# One Swap at a Time: A Nanobody on a Bacterial N-Acetyltransferase

The target is the [ribosomal protein bS18]-alanine N-acetyltransferase from Shewanella, an enzyme that acetylates the N-terminal alanine of a ribosomal protein. The chain shown may be one domain of it.

Target sequence: MIKPEPYIIRPLMEADLDAMAKIETSAHSHPWSLANLADCFGRLYHGIGLFVTQESMPETLVGFALVQQIVDEASLLDICISPERQGLGLGRQLMAQLIQDAISREAVVIMLEVRESNFGAIQLYQSLGFIEVSRRKNYYQTPIGNEDAILMDLALV

The binder is a nanobody, a single antibody domain that reaches its target mainly through three variable loops, the CDRs.

Starting design: QVQLQESGGGLVQAGGSLRLSCAASGRIDSLGIIGWFRQAPGKEREFVATVLIAIDGDVYADFVKGRFTLSRDNAKNMVYLQMNSLKPEDTAVYYCGAANGIAGFRRPEGYDYWGQGTQVTVSS

Predicted structure:
Amino acid sequence: MIKPEPYIIRPLMEADLDAMAKIETSAHSHPWSLANLADCFGRLYHGIGLFVTQESMPETLVGFALVQQIVDEASLLDICISPERQGLGLGRQLMAQLIQDAISREAVVIMLEVRESNFGAIQLYQSLGFIEVSRRKNYYQTPIGNEDAILMDLALV
Amino acid sequence: QVQLQESGGGLVQAGGSLRLSCAASGRIDSLGIIGWFRQAPGKEREFVATVLIAIDGDVYADFVKGRFTLSRDNAKNMVYLQMNSLKPEDTAVYYCGAANGIAGFRRPEGYDYWGQGTQVTVSS
């Protein structure tokens, strides 16, 4: 088995914003704007980045997650991995860290919304204990029509 | 199907230590949670501490934080609870529980498999 690159997870900083926007644009069909990403550095937001490190080179952002927590309710607003590093279990590593962080901030629930067609993400969330609690019909626009959003919760109590 | 067996209980003086063990019949690294509850006579089963295996984390009840420590040995399918600075109030039957996911890990209803319990008695 090869594990060719060490990965680290750390809090996002405003200096990471341009790298975040590049991953966001490459990983999502309807990416958030730079301005929307920048808004997630405020008081209620908790962003983490996944970085690859290599000898003699600066760390490179390869994925991130953005969480908003209001009192004891956390919402996963965005999670993405750069396309060239998908399928390597890195999304699960980010999910594990953001769940641990939400528990540390005394969240009682993590909530998220996901496109019904995103089967990989849904399977990942279900494997961690997220359950579907509702659907919003025709919530997302796509090039070939609208699709539902699946709302999923993870109970932390 | 996972079978759980607790051991390591006993009689100890206040201020003393005990180490509880939970042996699983199968691989613990395929579980979501494996953790500890306790039940004193006439009381409900109370959350003590759990390993969130699916996310590689530990959670402790507030009343035992700082005195109890979780550890595990995946090769032996064992989870341990090191109990230090024991108080008479810690007297109870301690149960090991497990489930495939992490939802509801602070409540007995979140666990699908249980051991038979081990008695811990702390004398003054």

Residues are numbered sequentially along each chain, not by an antibody scheme. Everything below is a computed shift in binding, not one observed at the bench, and the structures are models too.

In the starting model, two binder loops do most of the work. In CDR2, I55 lies against A96, I99 and Q100 on a target helix, and the backbones of I55 and D56 both hydrogen-bond to Q100. In CDR3, I102 rests on L154, a target strand residue, while F105 covers I103 and L156. The side chain of R106 hydrogen-bonds to the backbone of L156 and lies along V157. The site is thus largely greasy, with exposed backbone at its edge.

Each candidate is compared with the parent sequence, meaning the best design so far. A candidate predicted to bind better becomes the new parent; otherwise the parent stays as it is.

## 1. F105→T

The F105→T variant should bind the target far less tightly than the parent sequence, so F105 stays. In the parent, this CDR3 phenylalanine sits against the target's I103 and L156. The model does not place T105 reliably, so its new contacts cannot be read. A likely reason for the drop is that threonine is smaller and more polar, and offers much less greasy surface to two greasy neighbors.

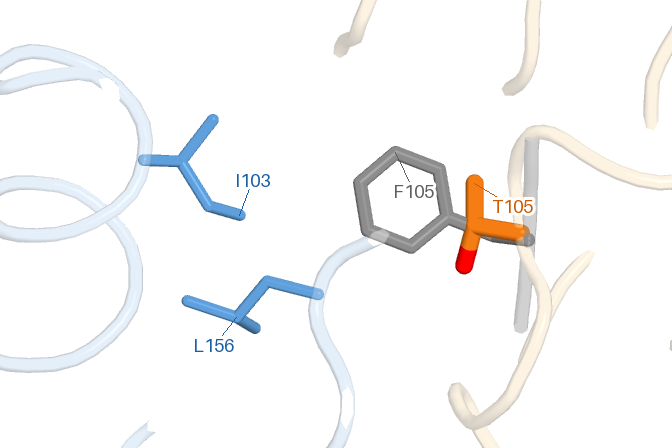
The F105→T swap laid onto the earlier design's pose, near the target's I103 and L156, with the old side chain in gray, the new one in orange and target residues in blue. The close-ups each come from a single predicted structure, whose polar contacts are dashed; a bond that most other predictions lack is treated as absent in the text.

## 2. A54→V

The A54→V form of the binder is predicted to grip the target less tightly, and the parent sequence is unchanged. A54, in CDR2, makes only slight contact with the target's R92 and L128. V54 touches both just as lightly and adds an equally light contact with S127. Elsewhere, the backbone of the binder's G104 gains a hydrogen bond with V157. These contacts do not explain the loss; perhaps the extra bulk fits poorly.

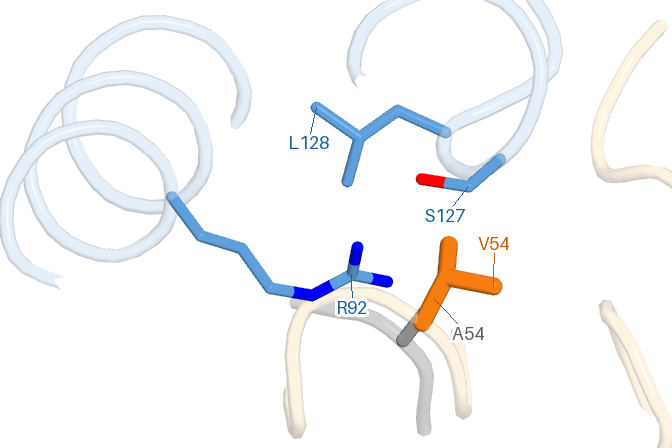
The A54→V swap beside the target's R92, S127 and L128.

## 3. A54→L

The interface with A54→L is likely worse than that of the parent sequence by prediction, so alanine remains. The larger leucine now rests firmly on the target's L128, where A54 had only a faint contact. Greasy against greasy is usually welcome, yet here it does not pay. As with valine, the added bulk may cost more than the contact returns.

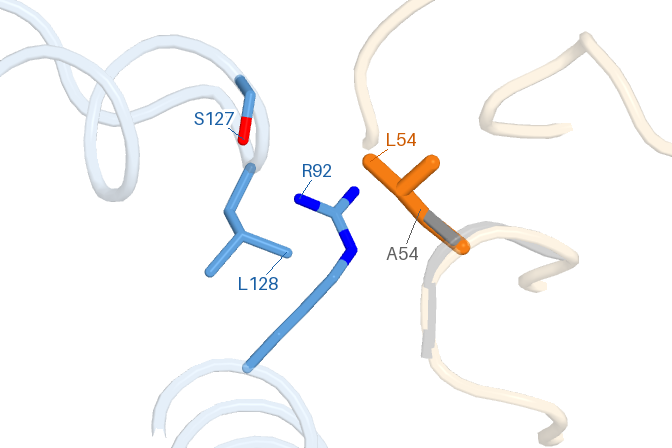
The A54→L swap beside the target's R92, S127 and L128.

## 4. R106→H

Should R106→H be adopted, the target is expected to be held far more weakly, so the arginine is kept. The R106 side chain does two jobs in CDR3: it hydrogen-bonds to the backbone of the target's L156 and lies along V157. H106 has no dependable placement in the model, so neither job can be confirmed. Histidine is shorter and less reliably charged than arginine, which probably makes it a poor stand-in.

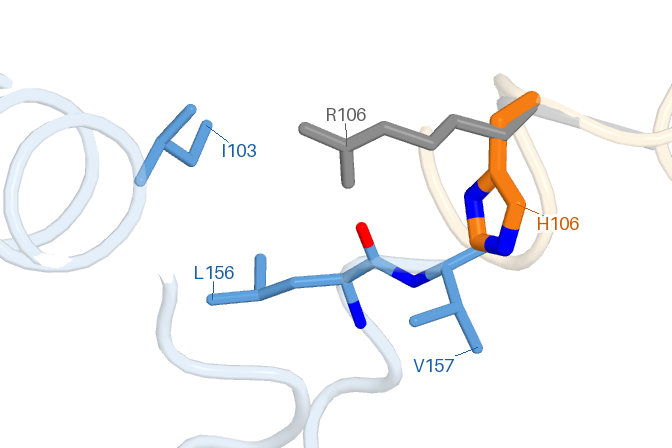
The R106→H swap laid onto the earlier design's pose, near the target's I103, L156 and V157.

## 5. A54→Q

A54→Q is evaluated for its effect on predicted binding, and the call is strongly unfavorable. The parent sequence keeps A54 and its light contacts with the target's R92 and L128. The model gives no trustworthy position for Q54, so the contacts offer no direct explanation. Glutamine is both larger and more polar than alanine, and either trait could count against it beside L128.

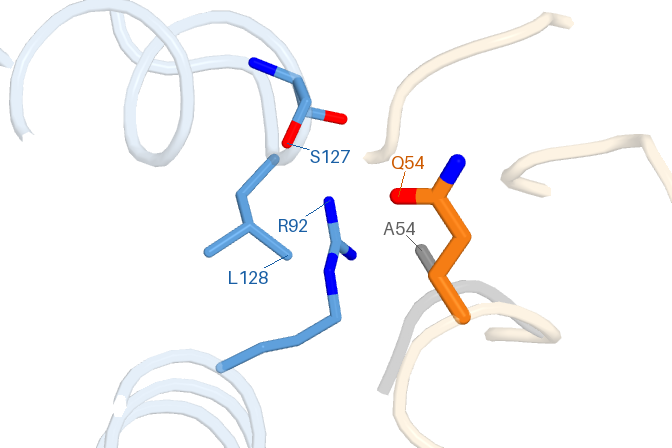
The A54→Q swap beside the target's R92, S127 and L128.

## 6. G57→A

Entry for the G57→A variant: a predicted equivalent binder, about level with the parent sequence, which therefore stays as it is. G57, in CDR2, has no side chain and only grazes the target's Q100. A57 rests against Q100 more fully. One methyl group is a small addition, which may be why the firmer contact brings no clear change.

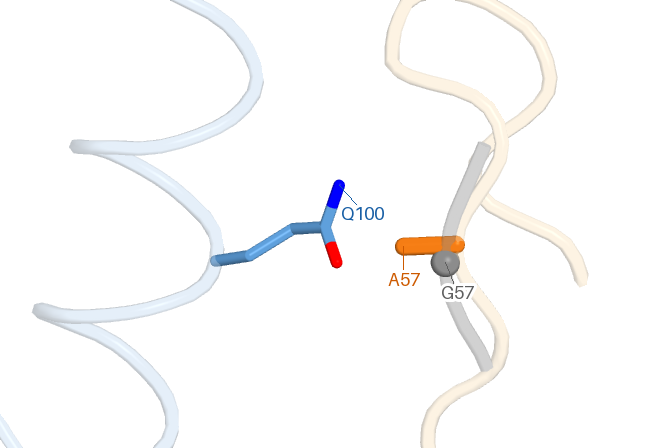
The G57→A swap beside the target's Q100.

## 7. G57→F

The G57→F variant should bind the target more tightly than the parent sequence, and it becomes the new parent. Where G57 only grazes Q100, F57 lies against both Q100 and I103 on the target helix. The likely benefit is the broad aromatic ring, which covers greasy surface on I103 that glycine leaves untouched. F57 is carried forward from here.

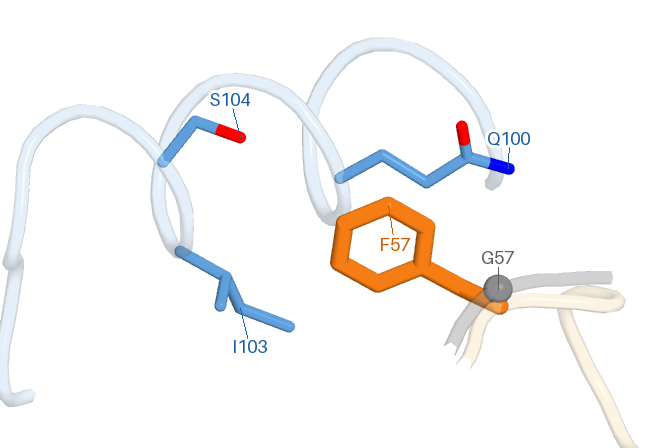
The G57→F swap beside the target's Q100, I103 and S104.

## 8. I102→D

The I102→D form of the binder is predicted to grip the target far less tightly, so the parent sequence, with F57, stands. I102 is a CDR3 residue whose greasy side chain rests on the target's L154. The model cannot settle where D102 goes. The probable trouble is charge: aspartate is negative and strongly prefers water, a poor match for a spot beside leucine.

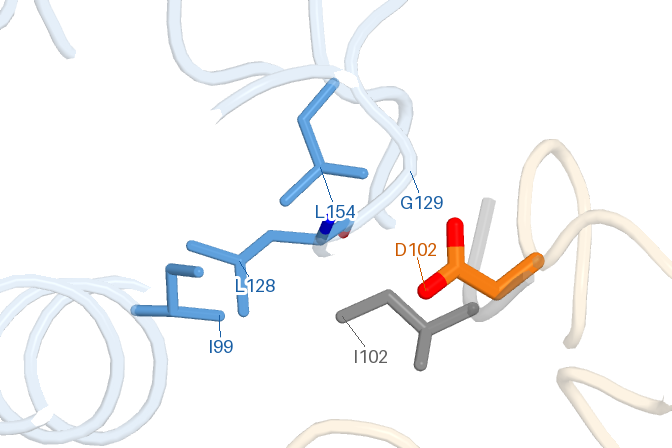
The I102→D swap near the target's I99, L128, G129 and L154.

## 9. R107→F

The interface with R107→F is likely far worse than that of the parent sequence by prediction, and R107 stays. This CDR3 position touches the target's V157 before and after the swap, so the direct contact survives. The neighbors change: R106 no longer lies along V157, and the backbone of G104 trades its hydrogen bond with A155 for one with V157. Losing the arginine's positive charge and the support of R106 may both matter, but the contacts do not separate them.

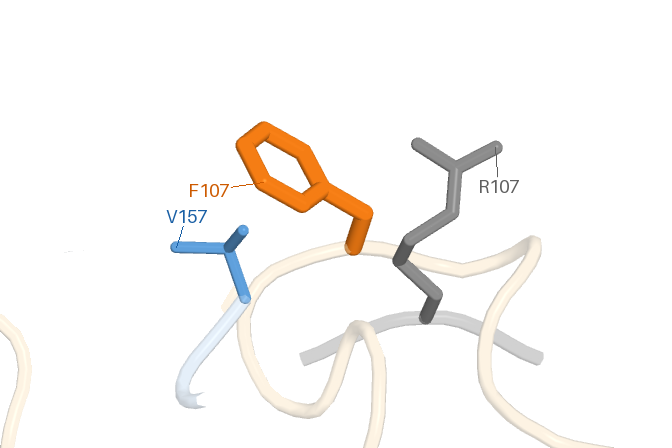
The R107→F swap beside the target's V157.

## 10. A54→G

Should A54→G be adopted, the target is predicted to be held more weakly, so the parent sequence again keeps alanine. A54 lightly touches R92 and L128; G54 keeps only the faint contact with R92. The loss of that small touch on L128 may contribute. With larger side chains also predicted to be worse here, alanine's size appears to suit the position.

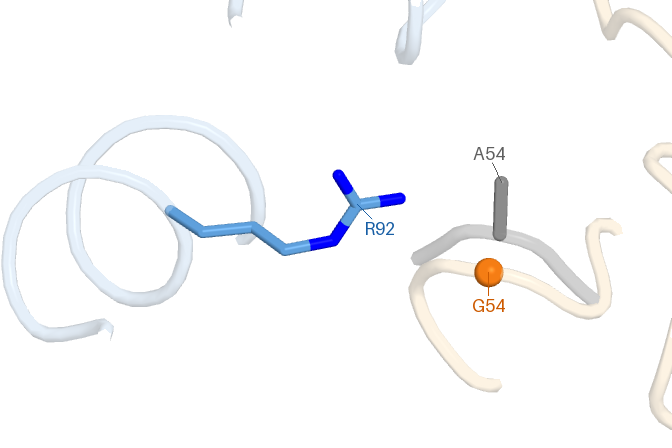
The A54→G swap beside the target's R92.

## 11. I102→V

I102→V is evaluated for its effect on predicted binding, and the call is unfavorable; I102 is retained. V102 still rests on the target's L154 and adds G129, and the binder's A54 now settles on L128. Against that, I55 loses its backbone hydrogen bond to Q100, F105 comes away from I103, and the backbone of G104 swaps its bond with A155 for one with V157. Valine is slightly smaller than isoleucine, and that missing bulk may let the surrounding contacts shift.

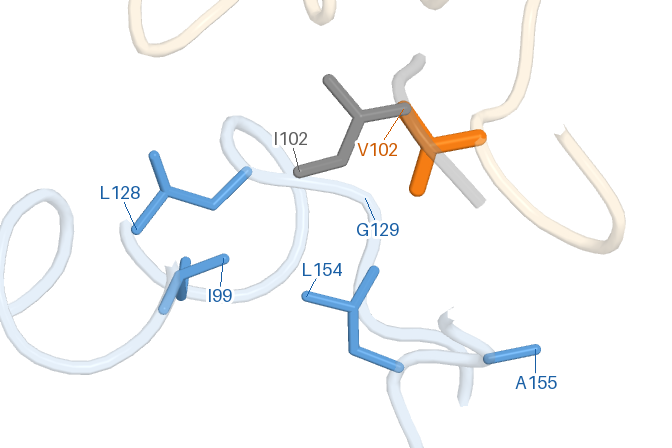
The I102→V swap near the target's I99, L128, G129, L154 and A155.

## 12. G104→W

Entry for the G104→W variant: a predicted improved binder, and the new parent sequence. G104, in CDR3, already shares a backbone hydrogen bond with the target's A155. W104 keeps that bond and lays its side chain against A155 and V157. The large aromatic surface on two greasy residues is the likely source of the gain. W104 now joins F57 in the parent.

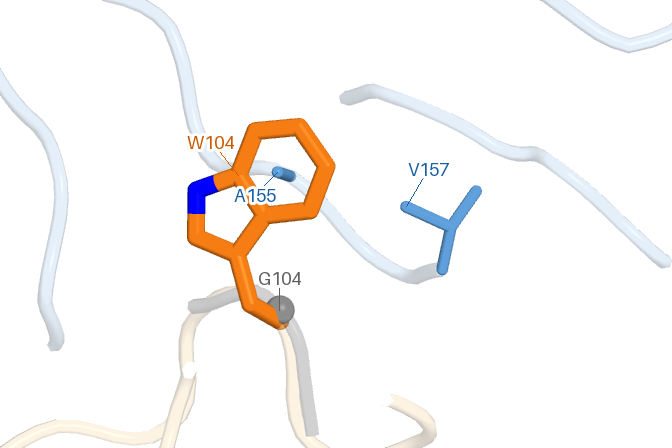
The G104→W swap beside the target's A155 and V157.

## 13. I55→L

The I55→L variant should bind the target far less tightly than the parent sequence, so I55 stays. Leucine has the same atoms as isoleucine in a different arrangement. L55 also shows the same listed contacts: A96, I99 and Q100, plus the backbone hydrogen bond to Q100. The contacts therefore do not explain the result. A difference in side-chain shape is a possible cause, no more.

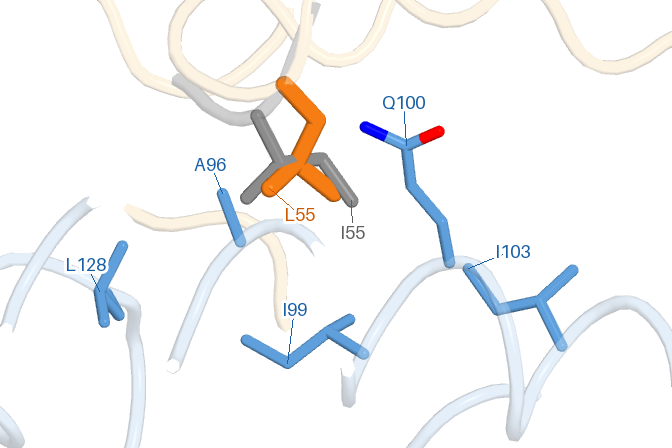
The I55→L swap near the target's A96, I99, Q100, I103 and L128.

## 14. A103→R

The A103→R form of the binder is predicted to grip the target far less tightly, and the parent sequence is unchanged. A103, in CDR3, makes slight contact with the target's G129, L154 and A155. R103 looks richer on paper: it forms a salt bridge with D153, hydrogen-bonds to the backbones of G129 and D153, and rests on G129 and I131. Yet W104 comes away from V157, and the backbones of F105 and R106 lose their hydrogen bonds with V157. The new polar contacts probably do not repay those losses.

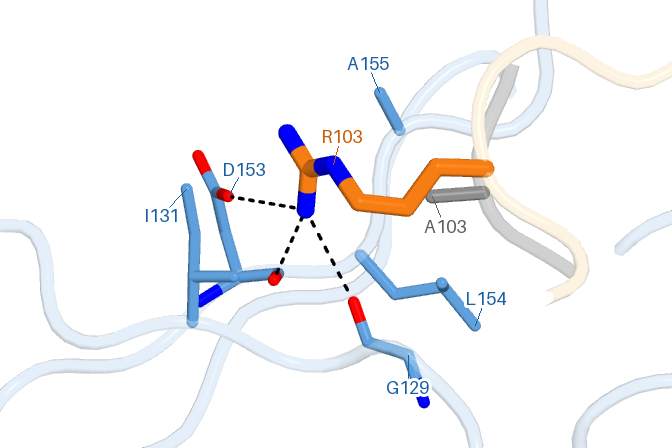
The A103→R swap near the target's G129, I131, D153, L154 and A155.

## 15. G101→N

The interface with G101→N is likely better than that of the parent sequence by prediction, so the swap is adopted. G101, in CDR3, has no steady contact with the target. N101 rests on L128 and G129. The probable gain is simply a side chain of modest size where there was none.

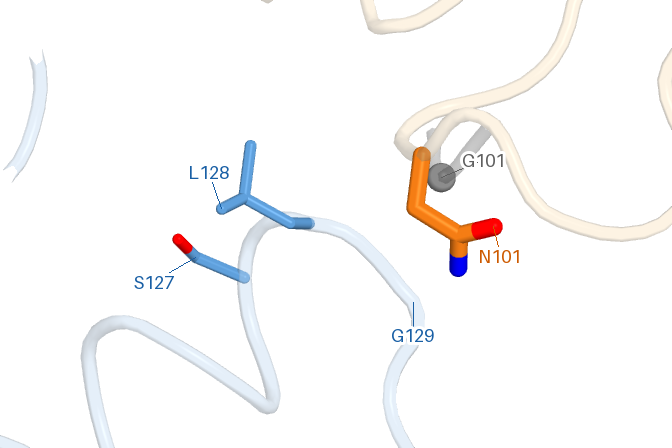
The G101→N swap beside the target's S127, L128 and G129.

## The final design

The overall best is the last parent sequence, which carries G57→F/G104→W/G101→N. It is predicted to bind far more tightly than the starting design.

Final design: QVQLQESGGGLVQAGGSLRLSCAASGRIDSLGIIGWFRQAPGKEREFVATVLIAIDFDVYADFVKGRFTLSRDNAKNMVYLQMNSLKPEDTAVYYCGAANNIAWFRRPEGYDYWGQGTQVTVSS

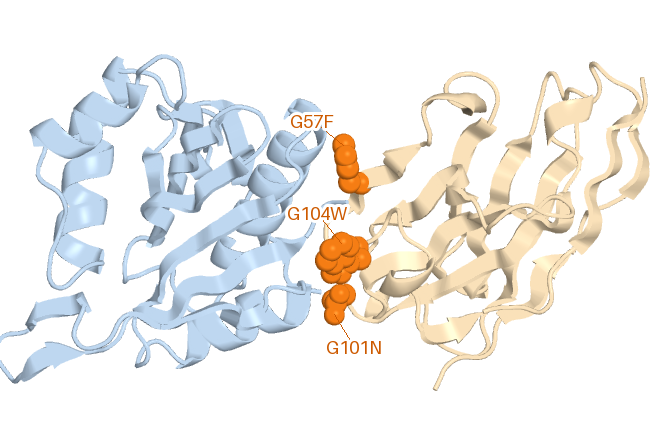
The whole final complex, with the target in pale blue, the binder in pale orange and the side chains that differ from the start as orange spheres.

## What this target wants from a binder

The predictions favor a greasy, closely fitted CDR3 along the target's L154 to V157. F105 should stay a large aromatic, since threonine costs a great deal. Position 102 favors isoleucine: valine is predicted to be worse, and charged aspartate far worse. Position 104 rewards tryptophan, which adds aromatic cover while keeping the backbone bond to A155. R106 and R107 are best left as arginine, though only one replacement is tried at each.

On the target helix around Q100, the predictions favor I55 exactly as it is, for reasons the contacts do not show. Position 57 rewards a large aromatic that reaches I103, while alanine there changes little. Position 54 favors alanine over everything tried, smaller or larger. Near L128 and G129, asparagine at 101 helps.

The main things to avoid are a charge beside L154, extra bulk at 54, and a long arginine at 103, whose new salt bridge comes with lost contacts at V157. More contacts do not always mean a better predicted binder; what happens to the neighbors counts as well.